Mutating a minibinder against a Burkholderiaceae DUF4440 domain-containing protein

The target is a DUF4440 domain-containing protein from Burkholderiaceae.

Target sequence: MNHASVKSAVDALEQQRCDATVSEDLLTLASLLDDDLTFVHSSGYVHDKPEYLTFLSDKIKTHKIVRAQSLAYQFLPELVITTGQLEQWLQRRSDGSEINIRALVTQVWIKRETGWKLLYLHSGRLSD

Starting binder: DDDDDDDDDELSQEEQLRLNGPQLAPVLYRANGGKYSDEIITALARVLRRYQRALQASASSSSQ

Predicted complex (target, then binder):
């Protein structure tokens, strides 16, 4: 396994995921998410892939995401686990209220025949 | 019960850390062919250790 090549691929896909989320490009976002996605929010709610996409379309607008430049990586034969900080600025669609969250995010990317897909995301909110 | 539809409702950092392990472990199990290999166990432990260190670092920086 070429770890540098895999790291580069995963970094590019994570940037695409962030960009698609902010631009509300749900088709591109759906192409990056594994069909077996588990998305754990800092509130404790857990979404599968269709629930997460519906959540983004119906409940929350993401204005901006900033990823820390240095993620920690663990390379397994068909998996890459990443851990790193993420900050995001959200707005509730229901009332326009704004939320800023800084979190330690764990992700699992899985290698499928069609490419690497996001299988897991956990957002652990950091204080201040 | 379903109105926590954004990331603004807070569990404590310890509660959030506890959710990561139980949620991540079955995901890795299924992704690894229904098996907790030594590699999977090591990877899980490293994730949890990183969260623990991040919580400790966050608490220390705010207490000066």
């Amino acid at each position: 396994m070429n770890h540098a090549s895999v790291k580069s691929a995963v970094d590019a896909l994570e940037q695409q995921r962030c960009d698609a989320t902010v631009s509300e490009d749900l088709l591109t976002l759906a192409s990056l998410l594994d069909d077996d996605l588990t998305f754990v929010h800092s509130s404790g709610y857990v979404h599968d892939k269709p629930e997460y996409l519906t959540f983004l379309s119906d409940k929350i607008k993401t204005h901006k995401i900033v990823r820390a430049q240095s993620l920690a990586y663990q390379f397994l034969p068909e998996l890459v686990i990443t851990t790193g900080q993420l900050e995001q600025w959200l707005q509730r669609r229901s009332d326009g209220s704004e939320i800023n969250i800084r979190a330690l995010v764990t992700q699992v990317w899985i290698k499928r025949e069609t490419g690497w897909k996001l299988l897991y995301l956990h957002s652990g909110r950091l204080s201040d | 019960d379903d109105d926590d539809d954004d990331d603004d409702d807070e569990l404590s950092q310890e509660e959030q850390l506890r959710l990561n392990g139980p949620q991540l472990a079955p995901v890795l199990y299924r992704a690894n062919g229904g098996k907790y290999s030594d590699e999977i166990i090591t990877a899980l432990a490293r994730v949890l250790r990183r969260y623990q260190r991040a919580l400790q670092a966050s608490a220390s920086s705010s207490s000066q």

All structures and binding effects here are computed, and none has been measured.

Variant 1. Q23A+E39Q is predicted to be very harmful. In the template, the best design so far, Gln23 on helix 1 lies against the target's Val40 and Tyr120, and Glu39 on helix 2 against target Leu76. Alanine gives up both reach and hydrogen bonding, while Gln39 keeps the size but drops the charge. The variant has no reliable pose, and either mutation could be responsible.

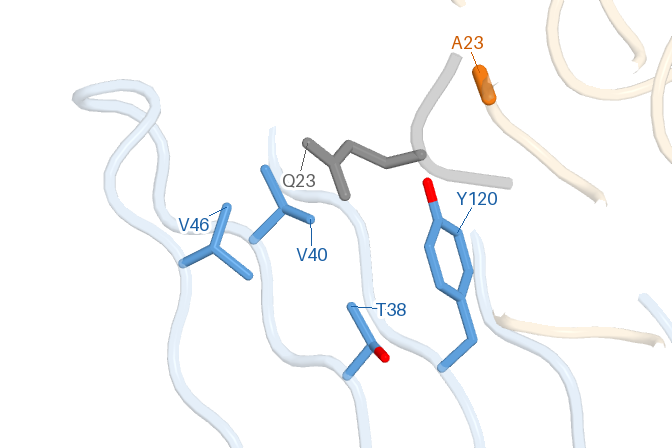
Q23A near target Val40 and Tyr120, with the old side chain gray, the new one orange and target residues blue. These views use one predicted model apiece and draw its polar contacts as dashes; the discussion ignores those that don't recur across predictions.

Variant 2. With E10M+A31Y, predicted binding is much weaker, and no convincing complex emerges. The binder's loop residue Glu10 has no consistent partner in the template, whereas Ala31 on helix 1 sits against target Leu79. A tyrosine ring may be too large for a spot occupied by a methyl group.

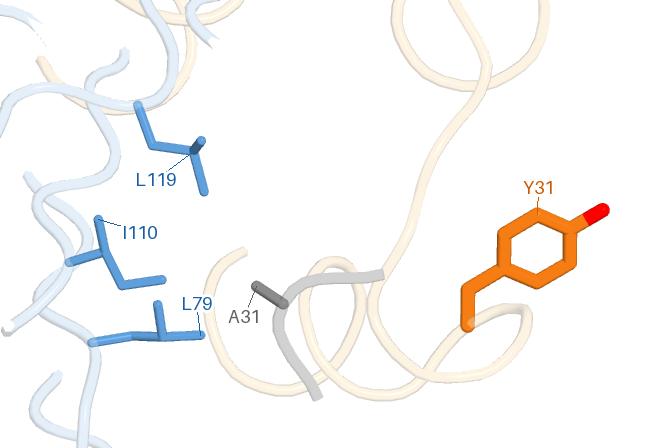
A31Y overlaid on the earlier pose, near target Leu79, Ile110 and Leu119.

Variant 3. The calculation strongly disfavors D6N+L11M+Y51H+S62N, leaving the pose uncertain. Of these binder residues, only Tyr51 on helix 2 has steady contacts: it rests on target Leu104 and His122, hydrogen bonding to the backbone of the first and to the second. Histidine is smaller and more polar, so it may cover this patch poorly, though its effect is not isolated.

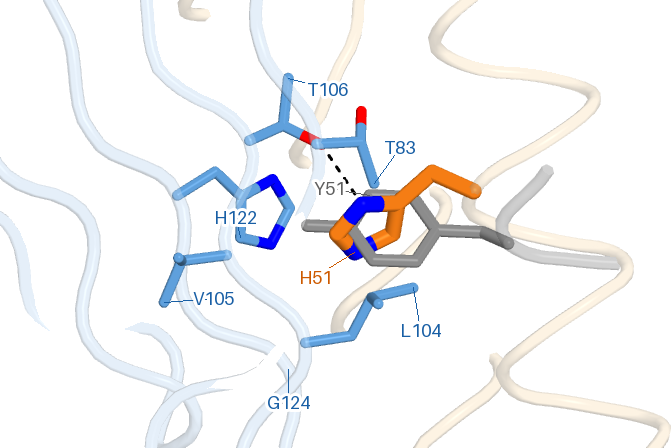
Y51H among target Leu104, Thr106, His122 and Gly124.

Variant 4. D2N+N20F is predicted to be helpful and becomes the template. Binder position 2 makes no lasting contact before or after. On helix 1, Asn20 hydrogen bonded to target Thr106 and Tyr120, with backbone-mediated bonds to Tyr120 and His122. Phe20 replaces that network with a ring lying on Thr106 and His122. Burying a broad nonpolar face plausibly pays better here than hydrogen bonds that must compete with water. Helix 2 also adjusts: its Val47 moves from target Thr106 to Ile81, and its Ala43 and Ala54 reach target Leu76 and Leu104.

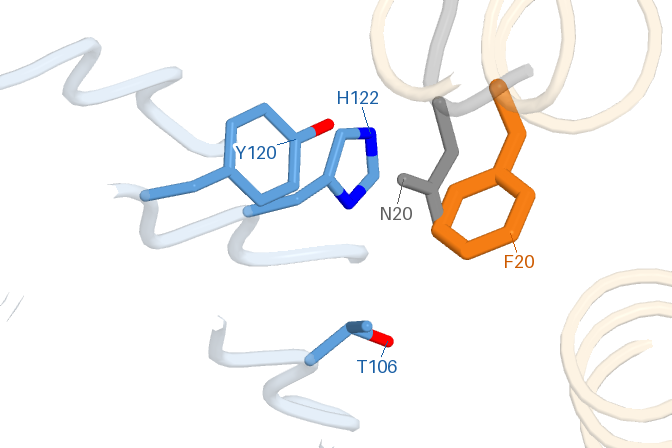
N20F beside target Thr106, Tyr120 and His122.

Variant 5. Computed binding drops sharply with F20H+R50Q, and the binder shifts on the target. His20 fails to hold the phenylalanine's contacts. Position 50 on helix 2 leaves target Ala72 for Leu119 and new hydrogen bonds with Asp36 and Arg112. Meanwhile, binder Glu10 loses its salt bridge to target Arg125, and binder Gln13 its hydrogen bond to target Ser127. The new bonds apparently cannot make up for the lost arrangement.

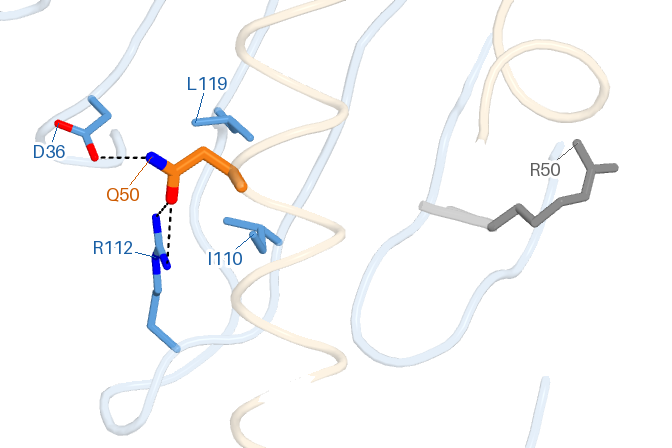
R50Q near target Asp36, Arg112 and Leu119, with the old binder overlaid on the new pose.

Variant 6. For S61R+S62A, predicted affinity is higher, so both mutations are carried forward. Neither serine, at the end of helix 2, engaged the target steadily. Ala62 now touches target Ser127, and binder Tyr51 adds a contact with target Gly124. Arg61 lands near target Arg102, a like-charge pairing that hardly explains a gain. The added packing may, as may the preference of alanine and arginine for helices.

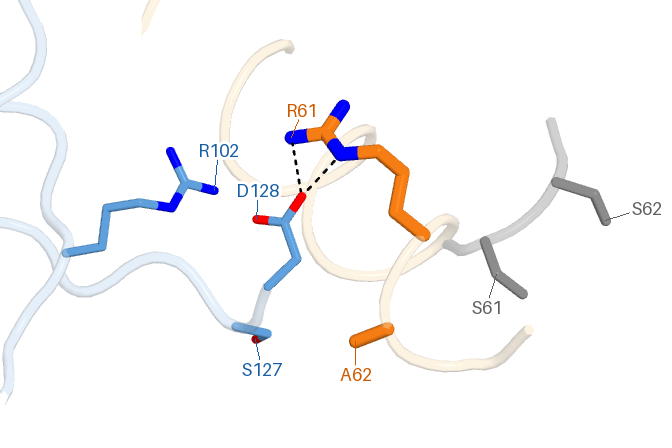
S61R+S62A near target Arg102, Ser127 and Asp128, with the old binder overlaid on the new pose.

Variant 7. L11V+Q16M gives far weaker predicted binding. In the template, the loop's Leu11 leans on target Ser43, and binder Gln16 hydrogen bonds to the backbone of target Arg125. Valine has less reach and methionine cannot replace the amide's bond, so either could loosen this end of the binder. No dependable pose is found.

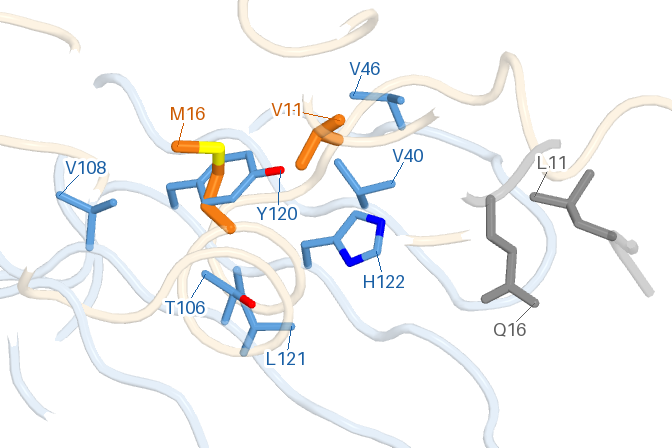
L11V+Q16M overlaid on the earlier pose, with target Val40, Tyr120 and His122 among the residues drawn.

Variant 8. D6F+A62Q is disfavored by the calculation. The loop's Asp6 had a salt bridge with target Arg92. Phe6 instead meets target Phe55 and Ile60 and makes a backbone hydrogen bond with Ser43. Gln62 touches target Ser127 and Asp128, but binder Tyr51 loses target Gly124. The lost charge pair may outweigh the new nonpolar contacts.

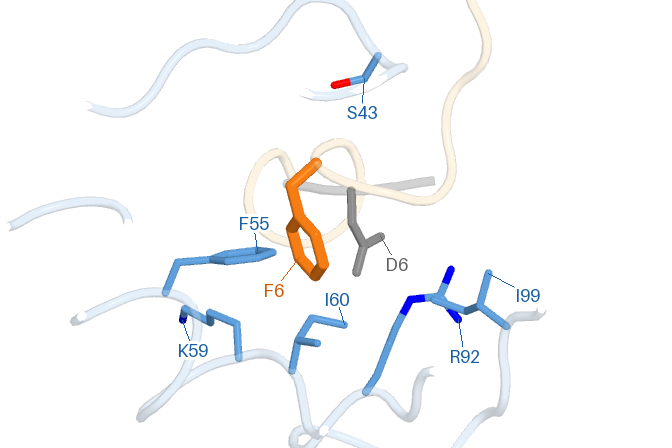
D6F with target Ser43, Phe55, Ile60 and Arg92.

Variant 9. Predicted affinity is much lower for A43L+A59R, which has no trustworthy pose. Both alanines are on helix 2, where Ala43 grazes target Leu76 and Ile81, and Ala59 grazes target Ser127. Light contact need not mean spare room, and larger side chains might push the helix away.

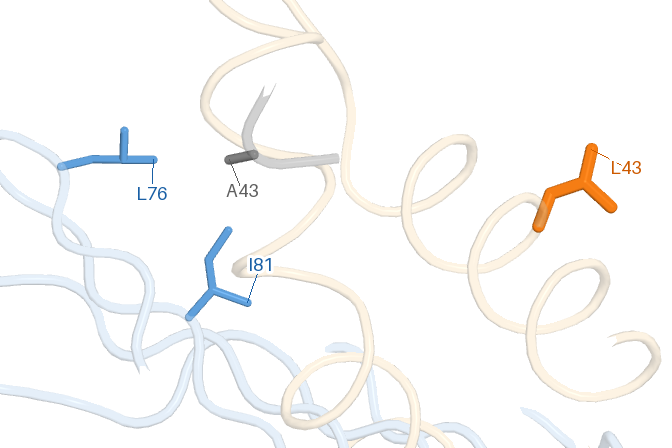
A43L overlaid on the earlier pose, beside target Leu76 and Ile81.

Variant 10. F20N+R61S, which restores two starting residues, is predicted to be very harmful. Asn20 recovers its hydrogen bonds with target Thr106, Tyr120 and His122, and Ser61 no longer holds a positive charge near target Arg102. Both look attractive on paper. However, the ring is gone, and binder Ser58 and Ala62 lose their packing on target Leu126 and Ser127. Together with variants 4 and 5, this suggests that position 20 prefers a nonpolar ring, although it never changes alone.

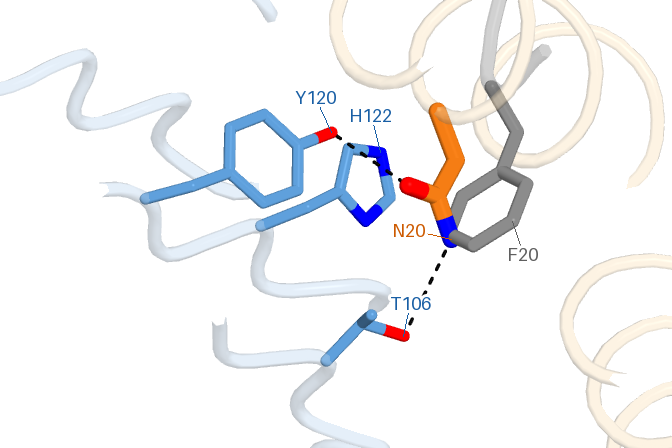
F20N beside target Thr106, Tyr120 and His122.

Variant 11. Computed binding goes down with D6N+E39R. Binder Asn6 cannot keep the salt bridge to target Arg92, while Arg39 still lies on target Leu76 despite the reversed charge. As in variant 8, losing the loop's acid is a plausible cost, but Arg39 may contribute too.

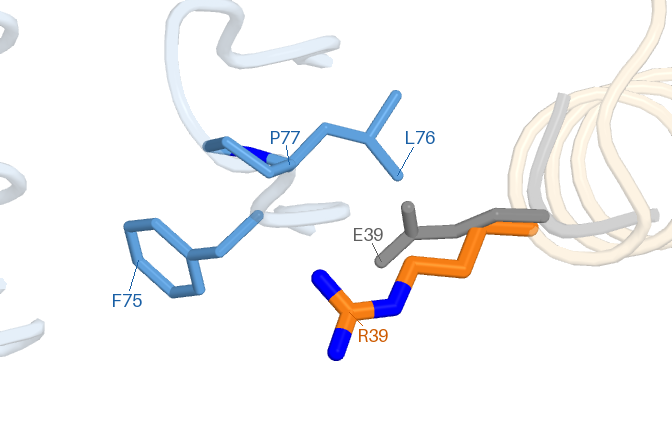
E39R next to target Phe75, Leu76 and Pro77.

Variant 12. E10Q+L11T+V47Y+A62M is strongly disfavored by the calculation. In the template, these binder residues touch target Arg125, Ser43, Ile81 and Ser127, respectively. Val47 faces the target's strands from the middle of helix 2, where tyrosine could crowd the interface. With four mutations and no reliable pose, that remains a guess.

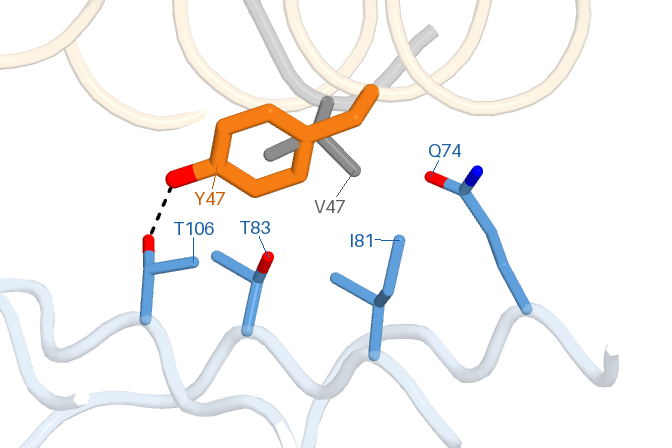
V47Y among target Gln74, Ile81, Thr83 and Thr106.

Variant 13. D3E+V27A+L55V+A62D sends computed binding far down and leaves the placement unresolved. Trimming Val27 on helix 1 probably removes useful packing on target Leu119 and Tyr120. Binder Asp62 also puts a charge where alanine touched target Ser127. The other mutations lengthen binder Asp3, which paired with target Lys59, and shorten binder Leu55, which only brushed target Arg125 and Leu126.

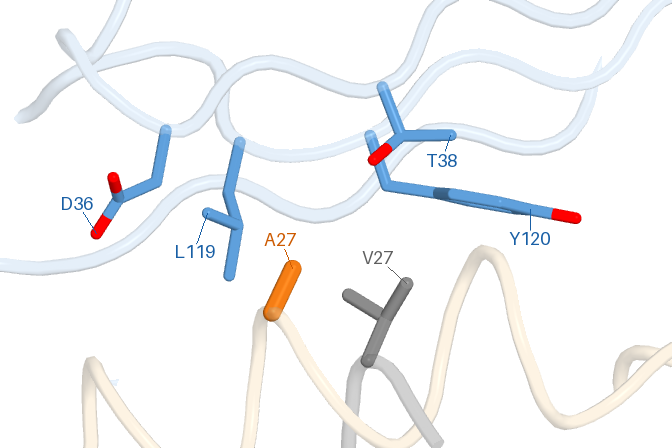
V27A near target Leu119 and Tyr120.

Variant 14. Predicted binding is much weaker with L11P+E39T. Binder Pro11 still touches target Ser43, but the shorter Thr39 hardly reaches target Leu76. Contacts also rearrange elsewhere: binder Gln23 trades target Val40 for a hydrogen bond to His122, binder Arg46 leaves target Gln74, and binder Tyr51 leaves target Gly124. Proline may restrict the loop, but the contacts do not clearly explain so large a drop.

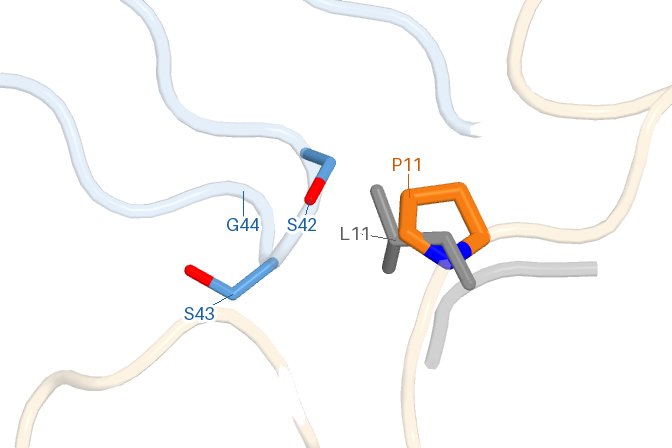
L11P beside target Ser42, Ser43 and Gly44.

Variant 15. L11H+L24Y is predicted to be very harmful and yields no credible pose. Leu24 on helix 1 rests on target Tyr120, where a wider, stiffer ring may not fit. Binder His11 also replaces the leucine against target Ser43 with something more polar, so the cause is ambiguous.

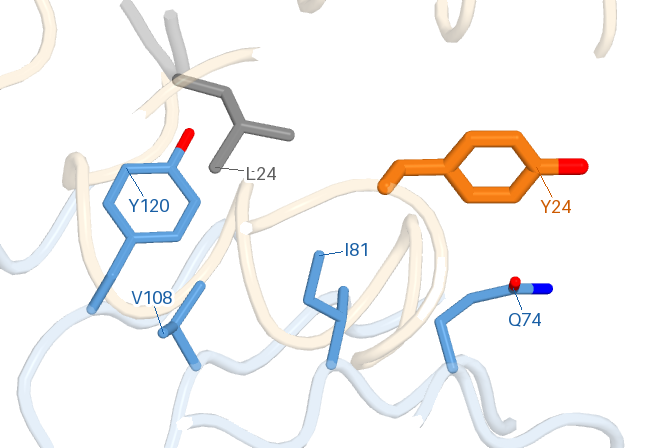
L24Y overlaid on the earlier pose, near target Ile81, Val108 and Tyr120.

Variant 16. Q23S+I40V+T42D+Y51F is favored by the calculation and is kept. Binder Ser23 exchanges packing on target Val40 for a hydrogen bond to Tyr120, which the alanine of variant 1 could not offer. Phe51 keeps the contacts with target Leu104, His122 and Gly124, suggesting that the tyrosine hydroxyl is dispensable. On helix 2, Val40 and Asp42 only skim target Leu76 and Gln74. Binder Phe20 gains target Tyr120, binder Arg50 hydrogen bonds to target Gln74, and binder Val47 returns from target Ile81 to Thr106, while binder Ala62 loses target Ser127. No single mutation can take the credit.

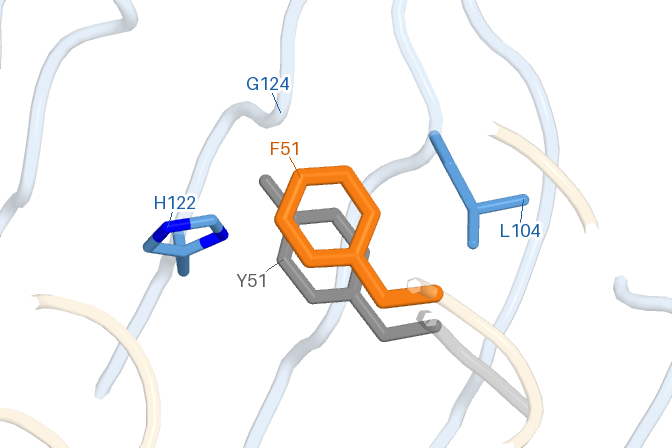
Y51F against target Leu104, His122 and Gly124.

Variant 16 is the best design overall, with much stronger predicted binding than the start and a confidently modelled interface. It carries D2N+N20F+Q23S+I40V+T42D+Y51F+S61R+S62A.

Final binder: DNDDDDDDDELSQEEQLRLFGPSLAPVLYRANGGKYSDEVIDALARVLRRFQRALQASASRASQ

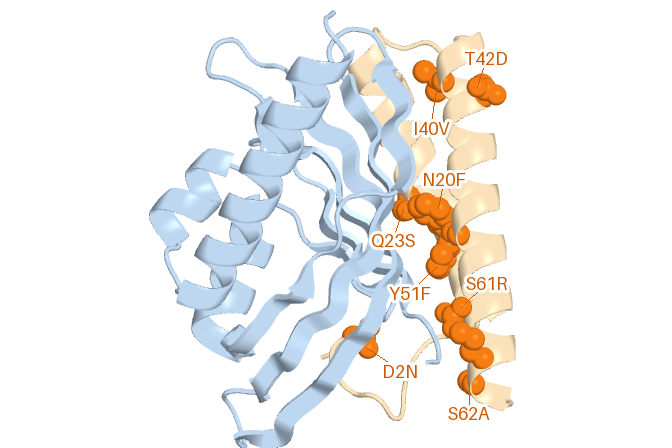
The final complex, with the target pale blue, the binder pale orange and side chains that differ from the start as orange spheres.

For this target, the predictions favor two helices laying mostly nonpolar side chains across its strands. At the center, they favor phenylalanine at binder position 20, on target Thr106, Tyr120 and His122, and phenylalanine or tyrosine at 51, on target Leu104, His122 and Gly124. Around these, binder Leu24, Val27, Leu28 and Val47 supply aliphatic packing on target Tyr120, Leu119, Ile81, Val108 and Thr106, with small alanines at binder positions 31, 43 and 54.

Polar partners are favored around this core: binder Ser23 with target Tyr120, Arg50 with target Gln74, Gln16 with the backbone of target Arg125, and Ser58 with target Ser127. In the final model, binder Asp5, Glu10 and Arg61 form salt bridges with target Arg92, Arg125 and Asp128, respectively.

The calculation disfavors variants with polar replacements for the binder's two central rings, bulkier residues at 24, 31, 43 or 47, a trimmed Val27, or the loss of Asp6, Glu10, Leu11 or Glu39. Each of these came with other mutations, so treat them as cautions about the individual positions.